Mutating a minibinder against Maturase K

The surface this binder covers on Maturase K from Rotaria includes a strand, the loops at either end of it, a neighbouring helix and the first stretch of the chain. The target sequence may be just one domain of the protein. All structures and effects of mutations described here are inferred by computation, and none has been measured.

Target sequence: MVFYVVFLESGKENRLCKLIHLTHLLLIQSSVDSKSLQELLQSSPNLFDLNIHSTSLHSLLEQQSICHLFEERITHLYIFIIYSDVFEQVTTTISRLSSIFKRLKHLYINIPMSDKSFESVILSIFNQLTQWSSLISLEIYGLSEKFQDSIRQWLRNNSPFNDSDSFISEYPKRTFKLWL

Starting binder, 63 residues: DDDEPVLVGLARLHDPEDGSTLYGQLYQRGSTLTLYAFNPIRNELRVYDISDGSSTTFRFRRR

Co-folded model of the target and the binder:
């Protein structure tokens, strides 16, 4: 059987809402060009699910126009942190999440294993939970078992998150899940 | 060392012609991002150039 290719050219379109049907974006590289990524986000008005490295997210959040897009659109955010990331940038990004992602329902954070410096990052997330009215679920991967126990005890001692039906936690192999 | 495209991401989108769910591949070459989305029902590859907003469609046919 022989195939041939018919070239069909749609031509150049206006840049308004060109990718109106794009809903989910997974970035598997931390080195994506920031300007090009900004253009992709601006062309994708229905994007609501973003999976991104913390370095790329940090760069995007320095732009107010992007922060406004995220505030209006993103409901599912997956952040990947790697060993080579600059700790101050990670800390700054995480501390801003609740003020920027006001419609966020699900937050997933992948943390490099055995790096105790990221404990303060996790506590920053928990300190935001009381003011993060949209958030339904939190998942943190990469935690040690001992740190997971400390988080559970902290949640029990801080009354919005007692042992009742107000939250559900699970410990599948270095993962902490919290349902609010 | 070469100016090869690098796969940098995946995207979920709907084909504008038939509403099919597509899983596109996002490639970077230098500062250029290109999204490739194949529709197996229509046998069509849509190629989006993110930087200039252009798109091109290729259809594969049997003889």

The binder's first strand pairs with the target strand around H24 to L26, while its fifth runs along the target's N-terminal segment. Its middle strands and loops face the target helix from K35 to S43. Each step is compared with the baseline, the best design so far. Mutations are always in the binder, and target residues are marked as such.

1. Binder G9, in the first strand, only grazes target L26, L27 and I28, and S55, in the fifth, has little contact with target S10, G11, E13 and K18. What happens when G9Y+S55L enlarges both? Prediction: binding is greatly reduced, and the complex can no longer be modelled with confidence. A tyrosine may not fit where glycine lies against the target strand, although the leucine could also be responsible.

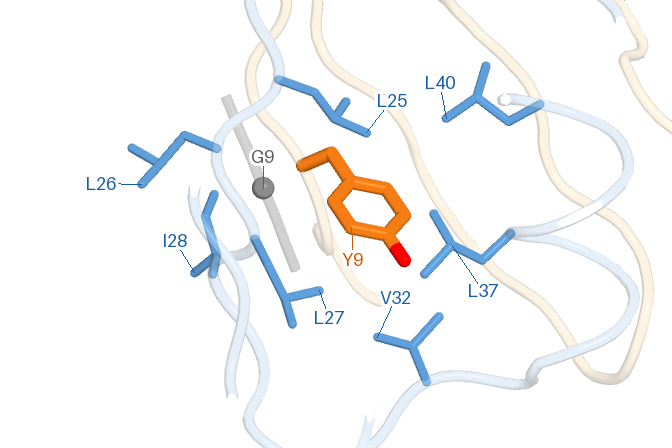
G9Y beside target L25 to I28, V32, L37 and L40, with the old side chain in gray, the new one in orange and target residues in blue. The close-ups each come from a single predicted structure, whose polar contacts are dashed; the text follows the consensus of the predictions, so the two can differ.

2. Binder T57, in the fifth strand, rests against target L8 and hydrogen-bonds to it backbone to backbone. How does the long, positive side chain of T57R fare? Prediction: the mutation is beneficial and joins the baseline. The backbone pairing moves to target E9, which the arginine also lies against and engages in a salt bridge. Elsewhere, binder Q28 gains contact with target D33. The opposite charges plausibly help in this arrangement of the fifth strand.

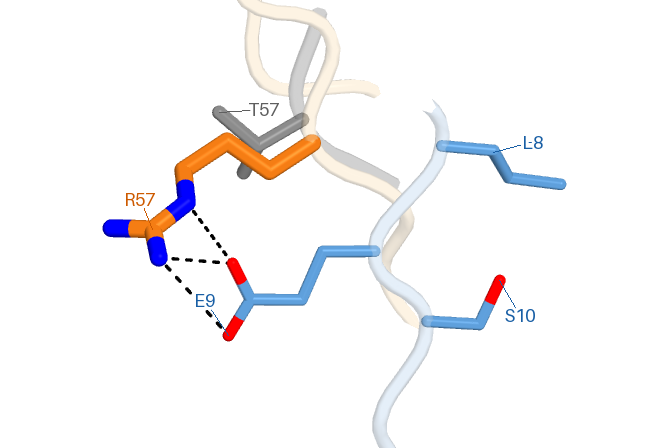
T57R with target L8, E9 and S10.

3. Binder R12 pairs its backbone with target T23 and H24, and also hydrogen-bonds to and leans on H24. In the fifth strand, F60 touches target V6. What follows from trimming both with R12G+F60V? Prediction: binding weakens sharply, leaving no reliable pose. Glycine is flexible and generally a poor strand former, so it may loosen the pairing, while valine offers less hydrophobic surface than phenylalanine. Their effects cannot be separated.

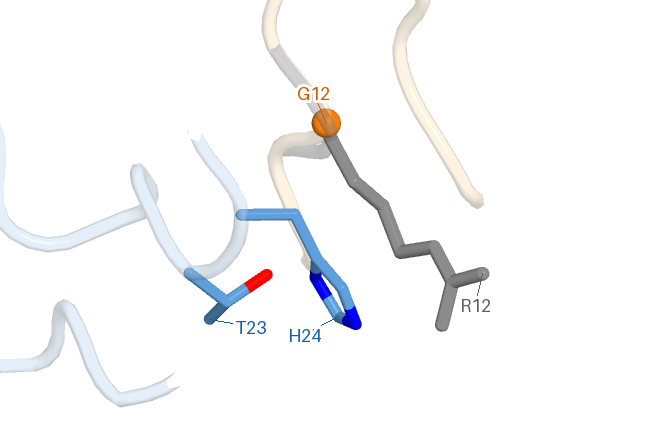
R12G with target T23 and H24.

4. In the current baseline, binder S55 forms a backbone hydrogen bond with target G11. What does S55V do by replacing its polar side chain with a branched, nonpolar one? Prediction: binding is reduced. The bond to G11 survives, and binder T56 and R61 gain contacts with target S10 and Y4. However, binder V8 loses its backbone bond to target Q29, and binder Q28 no longer rests on target D33. The cost may lie in these distant adjustments, since the local contacts do not explain it.

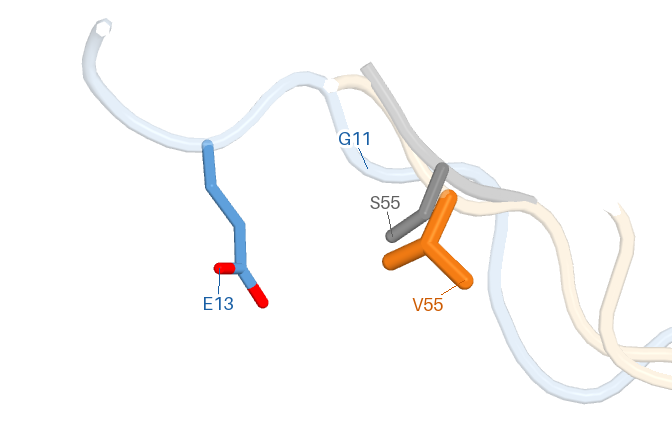
S55V with target G11 and E13.

5. Binder I50, in the fourth strand, sits against E39 and L40 of the target helix and has a backbone hydrogen bond to target K18. Binder R59 lies on target F7. Where does I50V+R59F leave the design? Prediction: this pair is deleterious. F59 stays on F7 and adds backbone pairing with it. V50 still reaches the helix but loses the bond to K18, and binder A11 comes away from target L22. Those losses may outweigh the extra pairing.

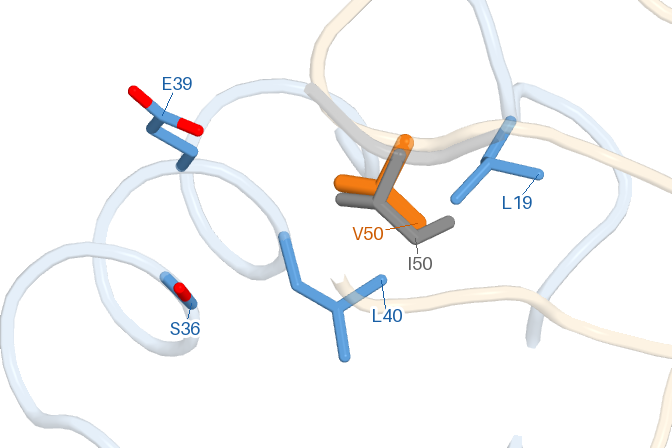
I50V with target L19, S36, E39 and L40.

6. Binder R12 still lies along target T23 and H24, and binder S31, in a loop, has a backbone hydrogen bond to target S36. What comes of placing valine at both sites, R12V+S31V? Prediction: binding is essentially unchanged, so the baseline stays. V12 keeps the backbone pairing and still leans on H24, though arginine's additional hydrogen bonds disappear. V31 keeps the bond to S36 and touches target D33, while binder Q28 loses its hold there. Position 12 seems to need a strand-compatible residue more than a positive charge.

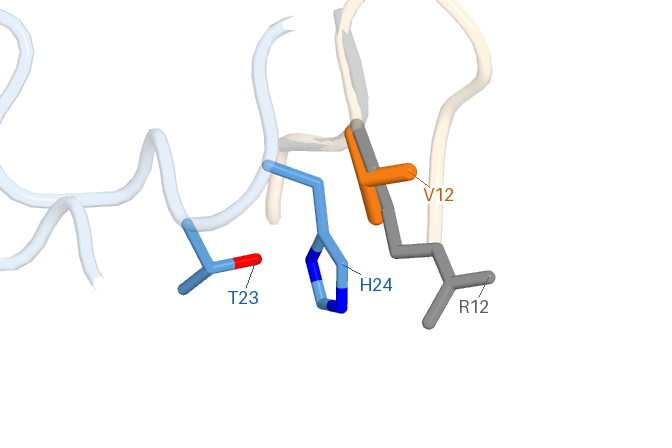
R12V with target T23 and H24.

7. Binder L10 pairs with the backbone of target L26 and rests on its side chain, while binder R57 holds the salt bridge to target E9. What is the effect of L10F+R57E, which adds an aromatic ring and reverses a charge? Prediction: binding is improved, and both mutations enter the baseline. F10 keeps the contacts with L26 and extends to target I28, whereas E57 gives up E9 and hardly meets the target. Binder L33 and D52 now reach L37 and K35 on the target helix, though binder V8 and S31 lose some contacts. Wider hydrophobic coverage by the ring is one likely contributor, and a resettling toward the helix is another.

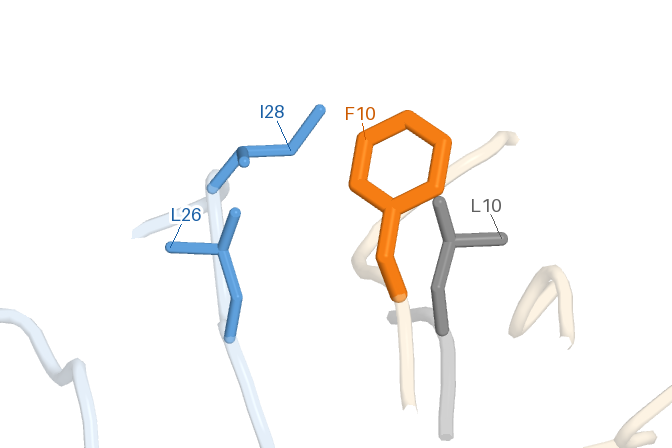
L10F with target L26 and I28.

8. Binder V8 pairs with the backbone of target I28 and touches target Q29. Binder G53, in a loop, merely brushes target K12 and E39. How does the modest added bulk of V8I+G53S play out? Prediction: the pair weakens binding. I8 adds backbone pairing with Q29 and reaches target V32, while S53 makes little contact. Meanwhile, binder L33 loses target V32 and L37. The isoleucine may be displacing a useful neighbour, or the loop may prefer glycine's flexibility.

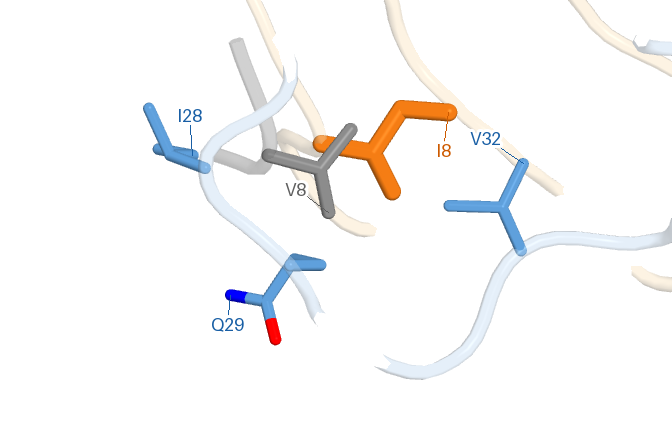
V8I with target I28, Q29 and V32.

9. Binder G9 remains close to target L26 through I28 with little contact, and binder S31 only skims target D33 and S36. What does G9A+S31D bring? Prediction: binding is strongly reduced. The binder shifts, with A9 against target L25 and L27 and D31 making a backbone hydrogen bond to S36. Contacts from binder A11 to target L22 and binder L33 to target V32 are lost. As with tyrosine in step 1, a side chain at position 9 may wedge the surfaces apart, but an aspartate near target D33 could also be repelled.

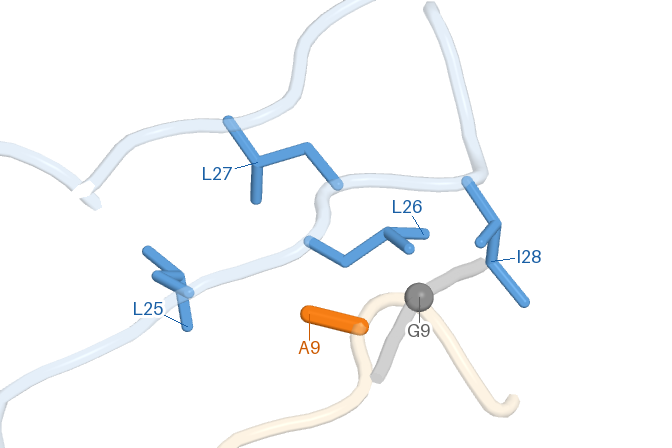
G9A with target L25, L26, L27 and I28.

10. Binder Q28, in the second strand, hydrogen-bonds to the backbone of target S31 and D33 and lies against target V32. What happens with Q28L, similar in size but nonpolar? Prediction: this single mutation is highly deleterious. The leucine scarcely reaches the target loop, and the pose changes. Binder L33 trades target V32 and L37 for L40, and binder D52 leaves target K35. Leucine's side chain cannot form hydrogen bonds, so the glutamine amide probably anchors the binder to this loop.

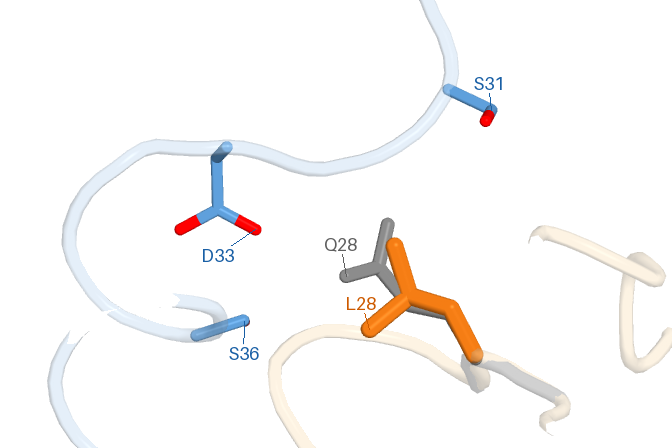
Q28L with target S31, D33 and S36, the old binder superimposed on the new pose.

11. Binder A11, in the first strand, touches target L22, and F60, in the fifth, now rests on target V5. How does the interface respond to A11W+F60M? Prediction: binding falls steeply, and no trustworthy arrangement emerges. Tryptophan may be too large for the space beside L22. Yet both pairs that replace F60 have lost a confident pose, so removing that ring may matter too.

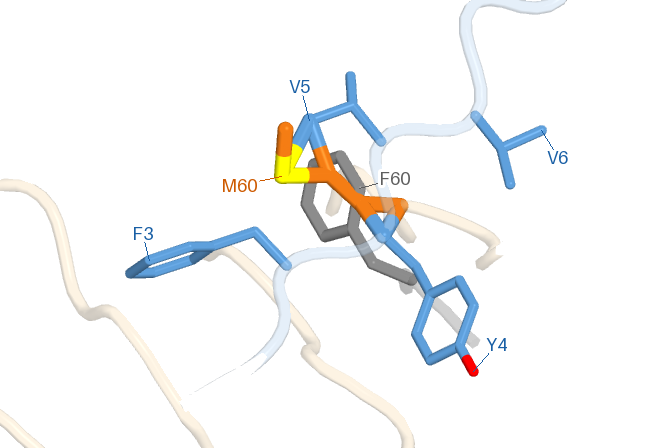
F60M with target F3, Y4, V5 and V6.

12. Binder D52, in a loop, contacts target K35, while S54, at the start of the fifth strand, only brushes target R15 and E39. What if D52G+S54E moves the negative charge along the chain? Prediction: binding is reduced. The binder changes position, G52 has almost no contact, and E54 settles against target L16. Binder Q28 also loses its hydrogen bond to target S31. An acid may be better placed beside the lysine than beside a leucine, though neither mutation is tested alone.

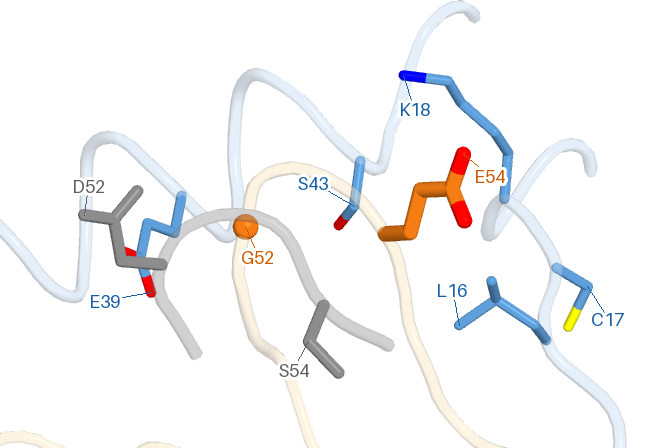
D52G+S54E with target L16, C17, K18, E39 and S43, the old binder superimposed on the new pose.

13. By now binder S55 lies loosely near target R15, K18, E39 and S43, and binder R59 rests on target L8. What is the result of S55V+R59E? Prediction: the pair strengthens binding and is carried forward. V55 settles against E39 on the helix. E59 has no persistent target contact, and binder F58 and R62 let go of target F7 and F3. Valine may suit position 55 when it faces the helix, as it did not in step 4, and R59E may help by releasing the fifth strand from the target's N-terminal segment.

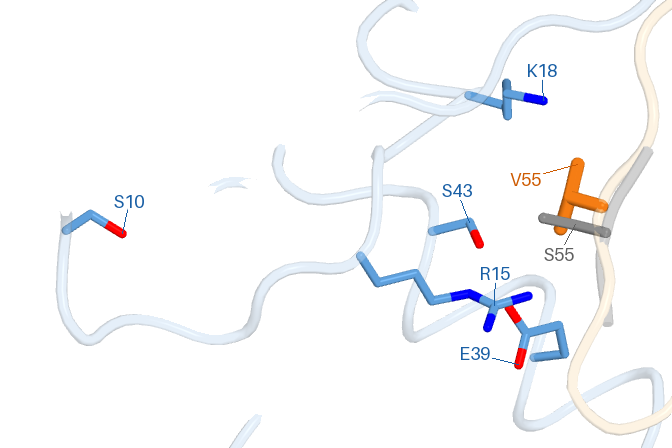
S55V with target S10, R15, K18, E39 and S43.

14. Binder S31 has only fleeting contact with target D33 and S36, and binder E57 has no stable partner on the target. How does S31Y+E57S compare? Prediction: binding is much reduced. Y31 lies on D33 and makes a backbone hydrogen bond to S36, while S57 pairs with the backbone of target L8 and E9. The pose shifts, breaking the links from binder Q28, L33 and D52 to target S31, V32 and K35, respectively. The new contacts appear to come at the expense of more useful ones, and either mutation could be responsible.

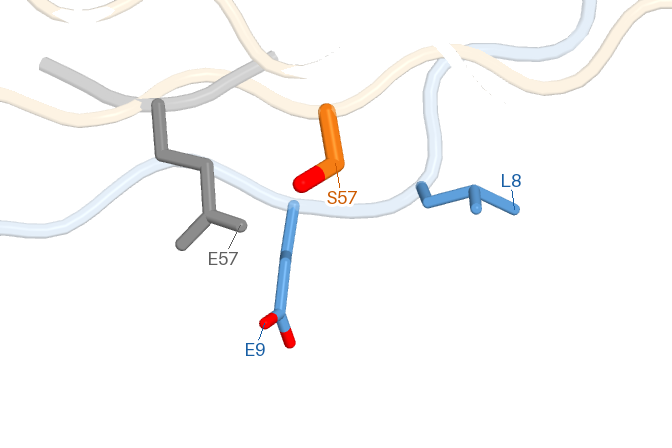
E57S with target L8 and E9, the old binder superimposed on the new pose.

15. Binder E57 still makes no lasting contact with the target. What does E57R do by restoring the arginine of step 2? Prediction: the change is strongly deleterious. R57 pairs with target L8 and E9 and rebuilds the salt bridge to E9. But the binder moves, and its L33, D52 and V55 lose target V32, K35 and E39, respectively. Arginine seems to help while the fifth strand is already paired near E9, but here it probably pulls the binder out of a better placement. Because this mutation stands alone, it shows that a residue without steady contacts can still matter to the prediction.

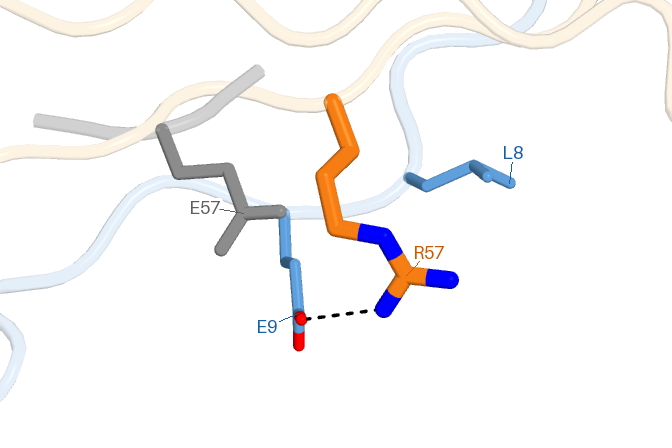
E57R with target L8 and E9, the old binder superimposed on the new pose.

The best design overall comes from step 13 and differs from the start by L10F+S55V+T57E+R59E. Its predicted binding is greatly improved, and its interface is modelled with confidence.

Final binder: DDDEPVLVGFARLHDPEDGSTLYGQLYQRGSTLTLYAFNPIRNELRVYDISDGSVTEFEFRRR

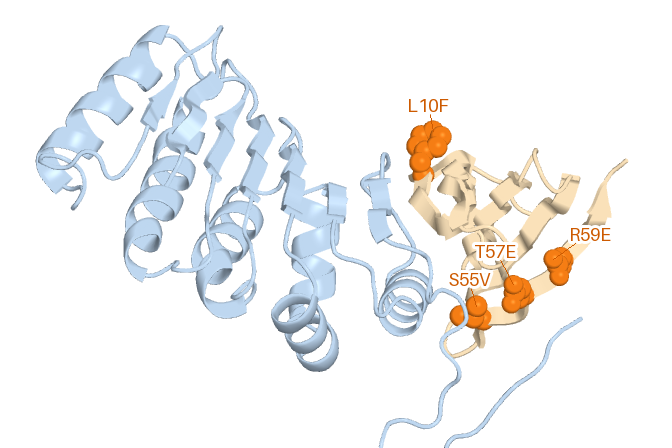
The whole final complex, with the target in pale blue, the binder in pale orange and the side chains that differ from the start as orange spheres.

For this target, the predictions favor a first strand whose backbone pairs at binder positions 8, 10, 12 and 14 with target I28, L26, T23 and H24, and H21. Hydrophobic side chains support that pairing, with L7 and F10 on target I28 and A11 and L13 on target L22. Position 12 appears to accept either arginine or valine. Glycine at 9 and alanine at 11 are the safer choices, although larger residues there were only tried alongside other mutations.

Around the target loop and helix, the predictions favor a hydrogen-bonding glutamine at binder position 28, an acid at 52 beside target K35, and nonpolar side chains at 33, 50 and, in the final pose, 55. They also favor glutamate at 57 and 59 in a fifth strand that no longer pairs with the target's N-terminal segment. The changes to avoid are leucine at 28, probably glycine at 12 or replacement of F60, and new contacts, even a salt bridge to target E9, that draw the binder away from its hold on the loop and helix.